Client: The target is a DUF4258 domain-containing protein from Actinomycetes.

Target sequence: MVMDSYLFVEKTYENLATSGIPPLAVTDVLYSTPTVRRHFGSSLQVAGQDRDGAWLAVALVEDDDDDTYTVTGARHLDDDEIDAITRIIEKEER

Starting binder: QSDDEELQEDADDAALLVKLFLKILNNNGKELEPEAKSTSGDSYYTIKISPPKQEDDEIYYDVEVRVRKKDGSSGSGEYTIYIRQ

This is the structural model for those sequences.
């Protein structure tokens, strides 16, 4: 069982509103399959689809607590980015 | 497709993922810290990212990606990633 915890703080909601992304869409991506997940130091990026099929990239930062990540923001992917993410997913599923 | 071309594609994909991440973080004034490791299939990645540099209305980063496979083959790429503010 995956035990990651995802926190949405006030700054999260501000950043998501600026990007035009509802918090539910972020939750969809974080729990969806398939995704591309990549760590960059204490930061985590998750790219995937929400329930309506829209492609997002979500940025998170690891807190000092065990397996807790605060969502810092998200953005919609453009067509070239979707193509690249799809190619990466297909490579990983082989 | 040759093994060298596949390794270069893998490096290019990793640099693209770095760009996606930087686009999100730039709106928050946040920086990625300098080195990440990742595994995808039989490939291992090391990614080094410079501090942000300012040029006019853009921020840019110098990024080095190194990819290594279990068979000992390797590839690398150096990228300049621009993000418009």
């Amino acid at each position: 069982m995956v035990m990651d915890s995802y926190l949405f703080v006030e700054k999260t909601y501000e950043n998501l509103a600026t990007s035009g992304i509802p918090p539910l869409a972020v939750t969809d991506v974080l729990y969806s399959t398939p995704t591309v997940r990549r760590h960059f130091g204490s930061s985590l990026q998750v790219a995937g689809q929400d329930r309506d099929g829209a492609w997002l990239a979500v940025a998170l930062v690891e807190d000092d607590d065990d397996d807790t990540y605060t969502v810092t923001g998200a953005r919609h992917l453009d067509d070239d980015e979707i193509d690249a993410i799809t190619r990466i997913i297909e490579k990983e599923e082989r | 497709q040759s093994d060298d071309e596949e390794l270069q594609e893998d490096a290019d994909d990793a640099a693209l993922l770095v760009k996606l991440f930087l686009k999100i973080l730039n709106n928050n004034g946040k920086e990625l810290e300098p080195e990440a490791k990742s595994t995808s299939g039989d490939s291992y990645y090391t990614i080094k990212i410079s501090p942000p540099k300012q040029e006019d209305d853009e921020i840019y980063y110098d990024v080095e990606v190194r990819v290594r496979k279990k068979d000992g083959s390797s590839g690398s790429g150096e990228y300049t990633i621009y993000i418009r503010q």

Consultant: All structures and outcomes here are computed, from comparisons of predicted interfaces, and none is measured.

Client: What happens with E to K at position 9 and F to Y at position 21, both in the binder's first helix?

Consultant: The pair underperforms in silico by a wide margin. E9 only grazes the target's R87, whereas K9 lies against it, positive beside positive. Y21 keeps most of the phenylalanine's contacts and hydrogen-bonds to the target's S43, but loses L44. Charge repulsion may contribute, though the two effects can't be separated. The starting binder remains the working design.

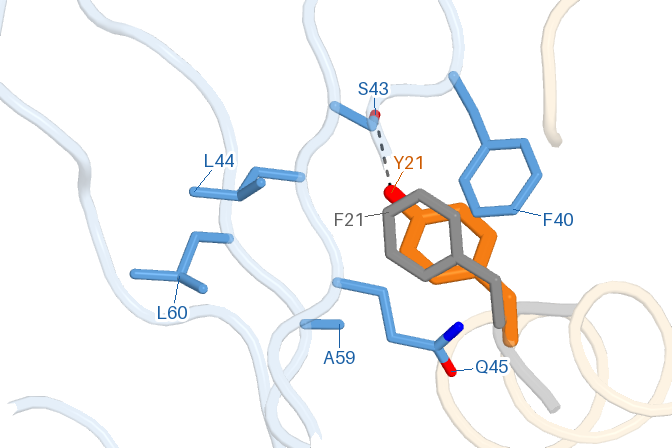
F to Y at position 21 near target F40, S43, L44 and Q45, with the old side chain gray, the new one orange and target residues blue. Each close-up shows one of several predicted models, with close polar atoms joined by dashes; a bond that most other predictions lack is treated as absent in the text.

Client: What about S to R at position 38, in the binder's first strand?

Consultant: The calculation shows no real preference, so the serine stays. It hardly reaches the target's own R38. The new arginine brings a like charge near that residue, with no apparent net cost.

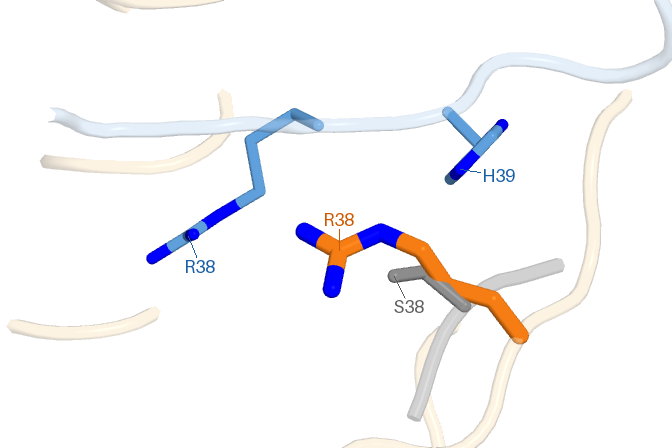
S to R at position 38 near target R38 and H39, with the old binder overlaid on the new pose.

Client: And L to I at position 20, in the first helix?

Consultant: This design outperforms the start in silico and becomes the working design. Both side chains rest against the target's L77, E81 and I85, and the binder's F21 loses a backbone hydrogen bond to Q45, so the contacts don't explain the gain. Isoleucine branches closer to the backbone and may simply fit this largely nonpolar patch better.

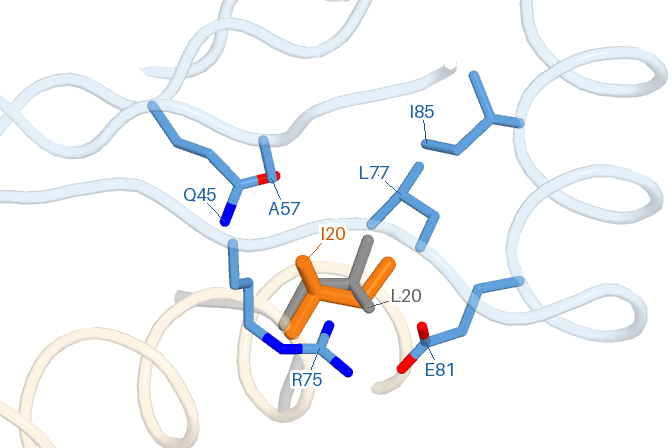
L to I at position 20 among target L77, E81 and I85.

Client: Suppose we combine D to M at position 13 with K to S at position 37?

Consultant: That is disfavored by the calculation, and neither is kept. On the helix, D13 touches the target's I88 and forms a salt bridge with K91. Methionine keeps I88 and adds A84, but cannot pair with a charge. Strand position 37 only skims the target's H39 and G41 either way. The lost bridge is a plausible cause, but it isn't isolated.

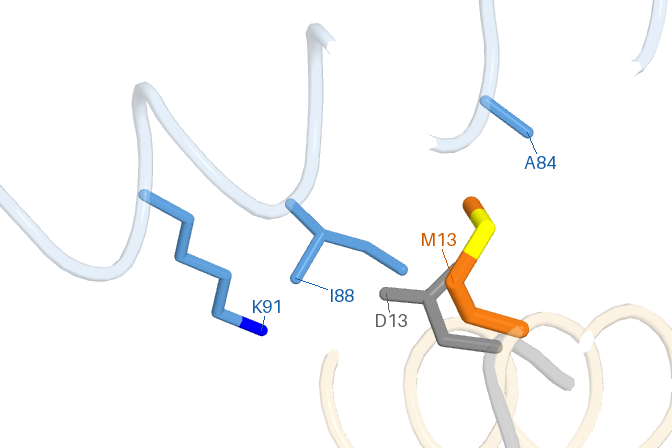
D to M at position 13 beside target A84, I88 and K91.

Client: How does E to R at position 9 fare alone?

Consultant: It underperforms the working design in silico. The glutamate has little contact here, just brushing the target's K91, while the arginine lies along R87. The binder's E6 gains a salt bridge to K91 as D13 loses its own. I infer that this basic stretch of target helix suits an acidic neighbor better, and E9 stays.

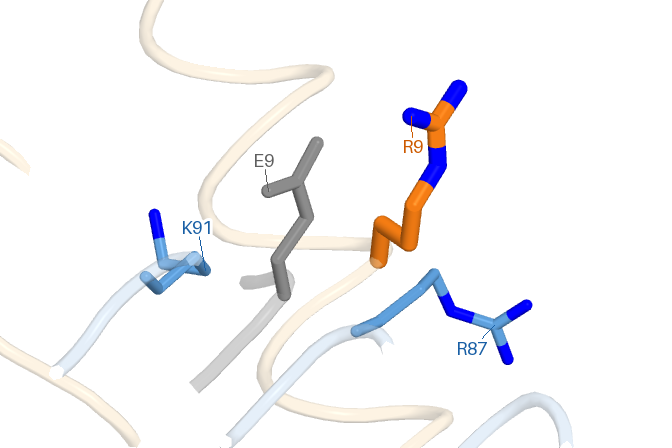
E to R at position 9 near target R87 and K91.

Client: What does F to Q at position 21 do?

Consultant: The calculation favors it, and Q21 joins I20 in the working design. Phenylalanine makes packing contacts with the target's F40, S43, L44, Q45 and A59. Glutamine still touches F40, Q45 and A59, and adds hydrogen bonds to S43, Q45 and the L44 backbone. Its amide can both donate and accept, which probably suits these polar strand groups. The binder's E9 also gains a salt bridge to R87.

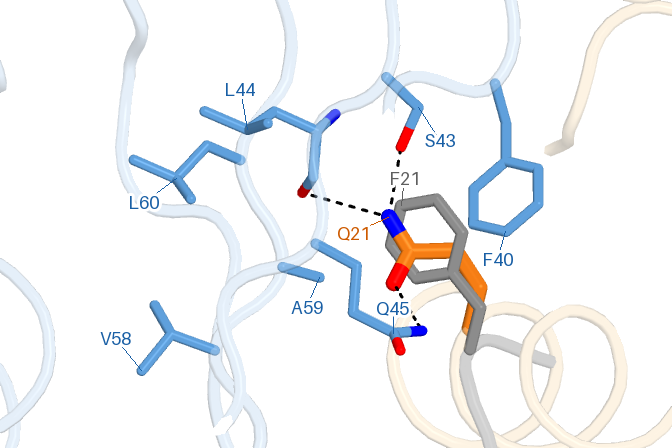
F to Q at position 21 among target F40, S43, L44, Q45 and A59.

Client: How about V to F at position 18 with E to S at position 33?

Consultant: Together they underperform in silico and are set aside. Helix position 18 meets the target's F40 with either side chain. In a binder loop, E33 touches the target's G41 and hydrogen-bonds to S42, while the shorter serine makes no lasting contact. Losing that anchor could matter, but so could the added bulk at 18.

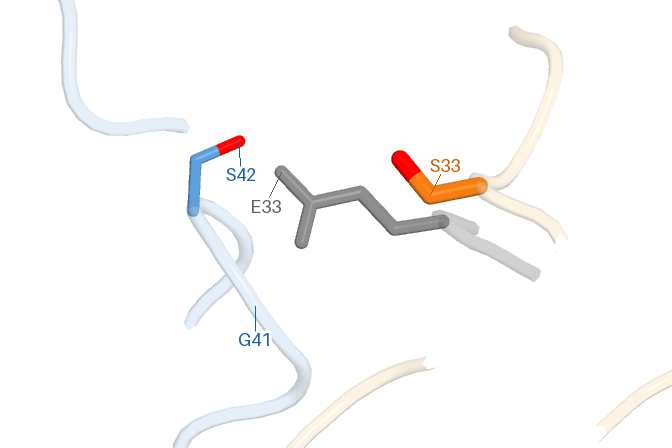
E to S at position 33 near target G41 and S42.

Client: And I to N at position 20?

Consultant: It is strongly disfavored by the calculation, so I20 stays. Isoleucine sits against the target's Q45, L77 and E81, but asparagine holds no steady contact. The binder shifts, and its D13 loses both I88 and K91. A nonpolar side chain here seems to help seat the whole helix.

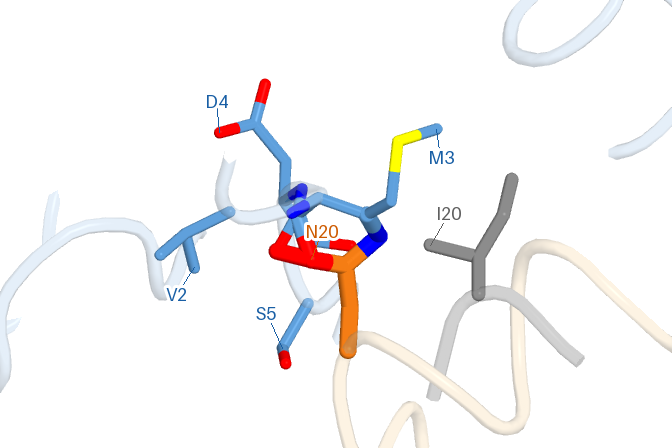
I to N at position 20 with target V2, M3, D4 and S5, the old binder overlaid on the new pose.

Client: What if we put in D to Y at position 13 and I to Y at position 20?

Consultant: The design underperforms badly in silico and is dropped. Before, D13 bridges to the target's R87 and K91, and I20 lies by L77 and E81. With the tyrosines, the model cannot place the binder reliably, so there are no new contacts to trust. Lost charge pairing or excess bulk could be responsible.

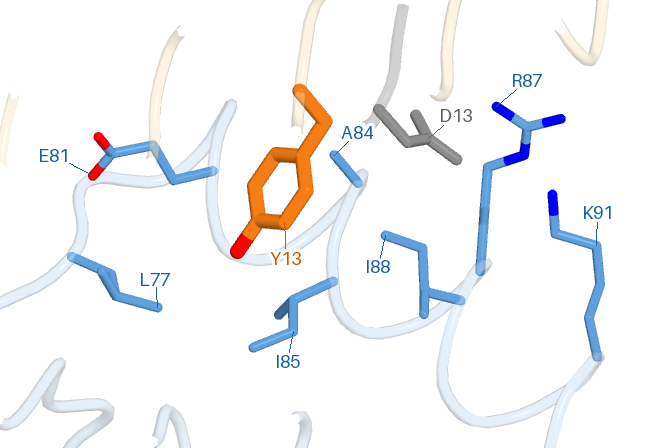
D to Y at position 13, with target residues including A84, R87, I88 and K91.

Client: What comes of S to L at position 38?

Consultant: The calculation disfavors it heavily, and S38 is retained. In this working design the serine hydrogen-bonds to the backbone of the target's H39. Leucine has no hydroxyl to do that, but the variant's placement is too uncertain to show whether this is the reason.

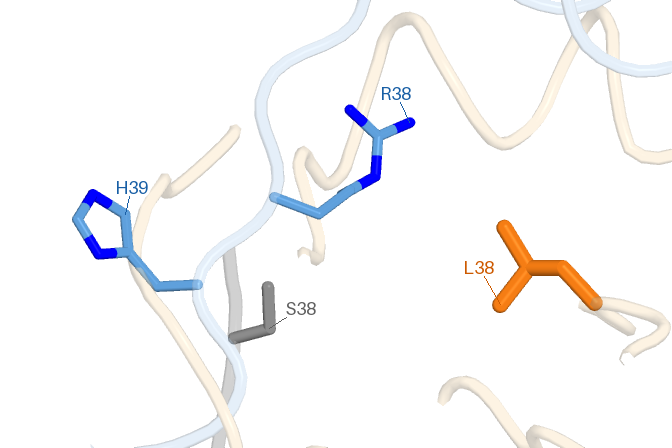
S to L at position 38 near target R38 and H39, with the variant overlaid on the earlier design's pose.

Client: And L to F at position 17, in the first helix?

Consultant: Phenylalanine underperforms leucine in silico and isn't adopted. L17 touches the target's R38 and I88, with a backbone hydrogen bond to Q45. The ring keeps these and also reaches V36, F40 and I85. However, the binder's Q21 loses F40 and its bond to S43, and L16 loses E81. The larger side chain seems to gain contacts at its neighbors' expense.

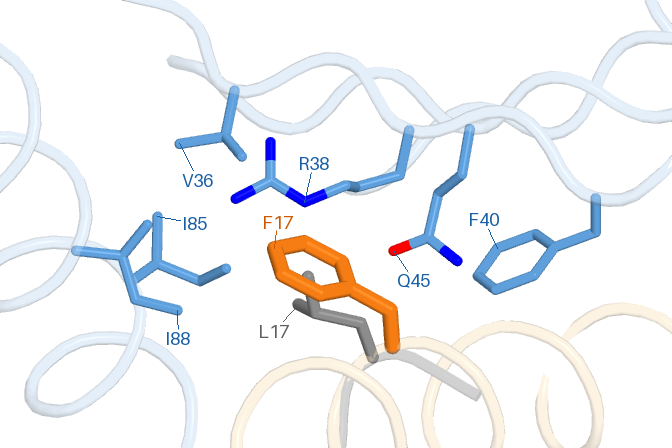
L to F at position 17 among target V36, R38, F40, Q45, I85 and I88.

Client: What about A to L at position 11 together with A to S at position 36?

Consultant: This pair is favored by the calculation, and both enter the working design. Helix position 11 has no stable target contact before or after, and strand position 36 touches the target's F40 in both. Elsewhere, the binder's L17 gains I85, while D13 gains A84 but loses I88 and its bridge to K91. These contacts offer no clear explanation, and neither substitution can be credited alone.

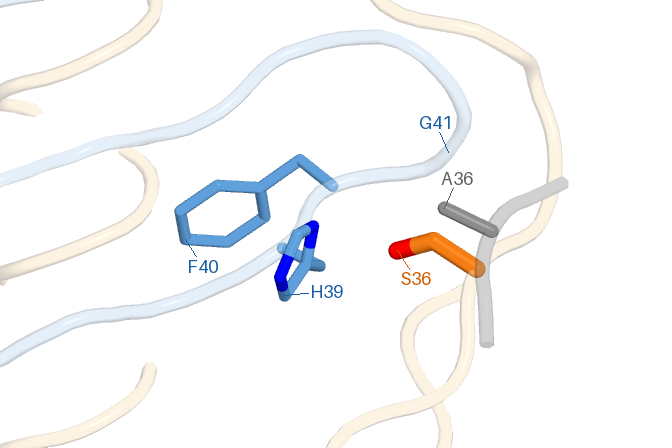
A to S at position 36 beside target H39, F40 and G41.

Client: How do V to L at position 18 and Q to H at position 21 compare?

Consultant: They come out level in silico, so the working design stands. L18 meets the target's F40 as valine does. H21 touches F40, S43, Q45 and A59 and keeps the hydrogen bond to S43, but lacks glutamine's bonds to Q45 and the L44 backbone. The added packing may offset that.

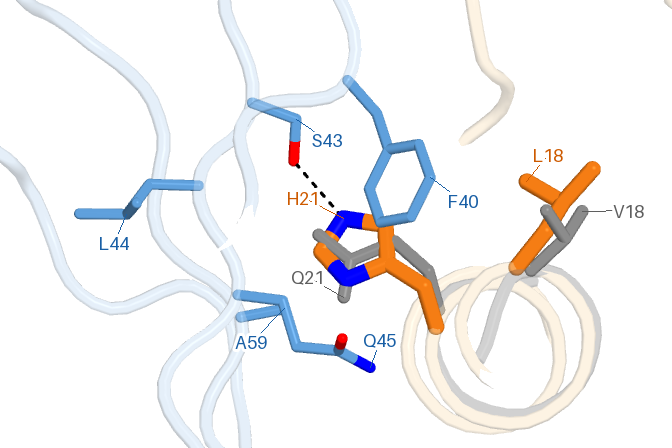
Q to H at position 21 and V to L at position 18, with target F40, S43, L44, Q45 and A59.

Client: And Q to H at position 21 by itself?

Consultant: The calculation finds little difference, and Q21 stays. Histidine now hydrogen-bonds to both S43 and Q45 on the target and touches A59, though the bond to the L44 backbone is missing. Either polar side chain appears able to serve this site.

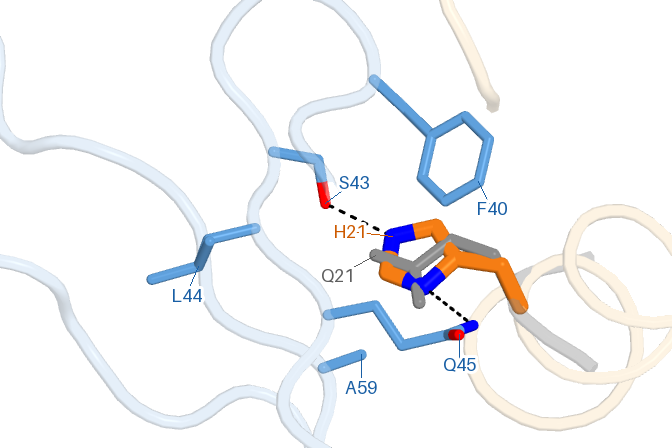
Q to H at position 21 among target F40, S43, L44, Q45 and A59.

Client: What does A to E at position 14, in the first helix, give?

Consultant: It underperforms sharply in silico and is not kept. Alanine has no steady target contact, and glutamate gains a salt bridge to the target's R38. Yet the binder's E6 loses its bridge to R94, and E9 and L17 lose packing against R87 and I85. The longer, charged side chain may disturb how the helix sits.

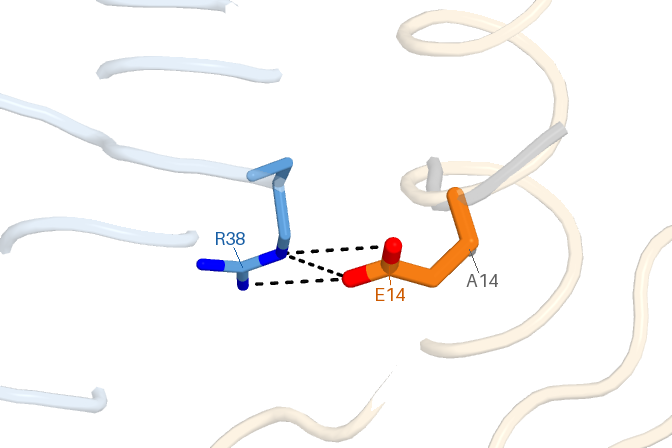
A to E at position 14 beside target R38.

Client: How does S to L at position 38 do in the current working design?

Consultant: It is disfavored again, clearly though less severely, and serine stays. S38 now only skirts the target's R38 and H39, while leucine presses against R38. The binder loses hydrogen bonds from E33 to the S42 backbone and from S40 to E92, plus the bridge from E6 to R94. Since arginine was tolerated earlier, size alone seems an unlikely cause, and the site may prefer polar residues.

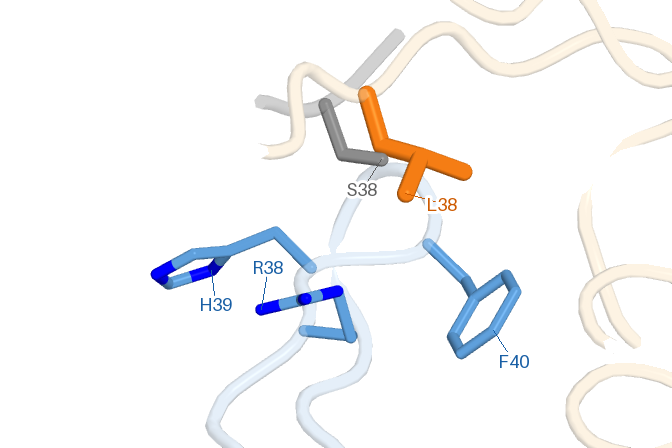
S to L at position 38 near target R38, H39 and F40.

Client: And A to E at position 14 with L to M at position 25?

Consultant: The combination falls far behind in silico and is discarded. In the working design, A14 makes no regular contact and L25, farther along the helix, touches the target's T72. The variant yields no dependable binding arrangement. E14 is heavily disfavored on its own, so this says little about methionine.

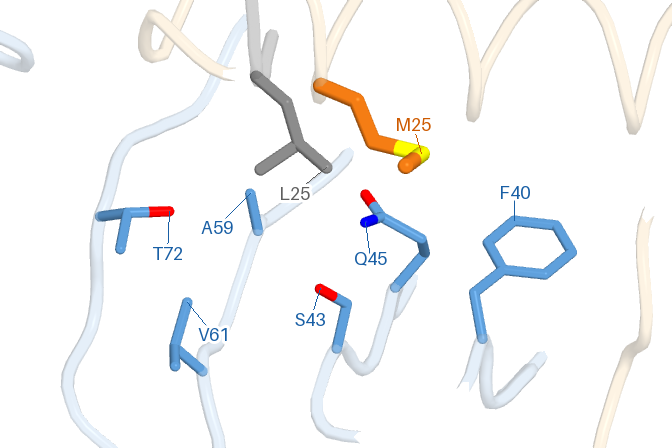
L to M at position 25, with target residues including A59, V61 and T72.

Client: What about K to Y at position 23, in the same helix?

Consultant: It is neither favored nor disfavored, so K23 remains. Lysine forms a salt bridge with the target's E81 but also lies against the positive R75. Tyrosine keeps the R75 contact, shedding both the bridge and the like-charge pairing. Those changes may roughly cancel.

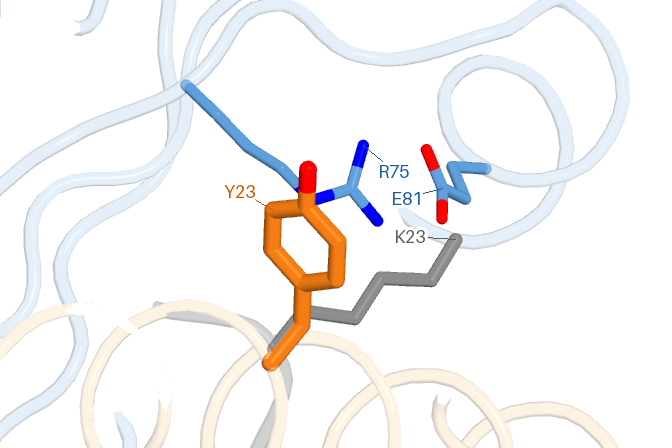
K to Y at position 23 beside target R75 and E81.

Client: And L to F at position 17, now that L11 and S36 are present?

Consultant: This time it underperforms by a large margin in silico, and leucine stays. L17 already touches the target's R38, Q45, I85 and I88. The ring adds V36 and F40 but gives up the packing against Q45. Despite some gains elsewhere, the binder's E6 loses R94, D13 loses A84 and L16 again loses E81. The ring is probably too bulky here.

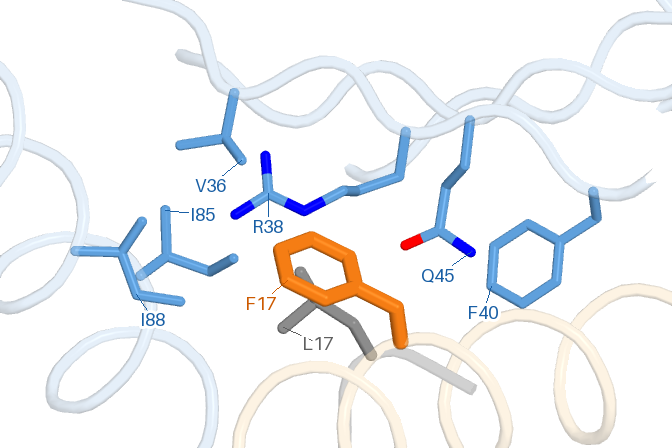
L to F at position 17, surrounded by target V36, R38, F40, Q45, I85 and I88.

Client: Which design is best overall?

Consultant: The one carrying L to I at position 20, F to Q at position 21, A to L at position 11 and A to S at position 36. It far outperforms the start in silico, with a confidently predicted interface.

Its sequence is: QSDDEELQEDLDDAALLVKIQLKILNNNGKELEPESKSTSGDSYYTIKISPPKQEDDEIYYDVEVRVRKKDGSSGSGEYTIYIRQ

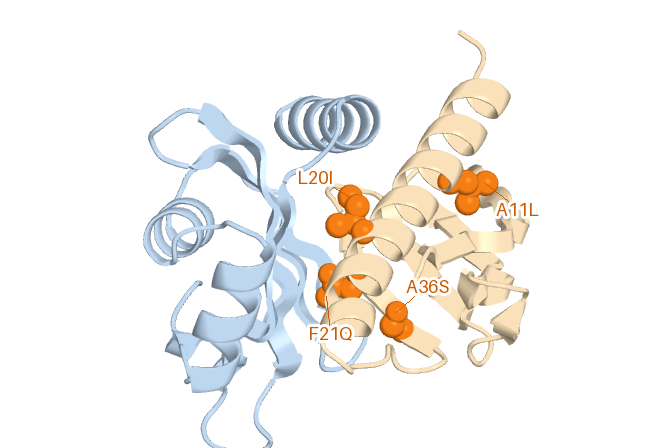
The final complex, with the target pale blue, the binder pale orange and side chains that differ from the start as orange spheres.

Client: So what does this target want from a binder?

Consultant: The predictions favor an interface carried mainly by the binder's first helix. Its acidic E6, E9, D10 and D13 face the target's R87, K91 and R94. Its middle needs moderately sized nonpolar residues: leucine at 17 against I85 and I88, and isoleucine at 20 against L77. I24, never varied, covers A57 and A59. Position 21 does best with glutamine or histidine, hydrogen-bonding to S43 and Q45. The binder's V18, L32 and S36 gather around the target's F40, and E33 bonds to S42. Position 23 accepts lysine or tyrosine.

The predictions argue against a positive charge at 9, glutamate at 14, phenylalanine at 17, asparagine at 20 and leucine at 38. A new contact or salt bridge is not enough, since several disfavored designs gain one while losing others along the interface.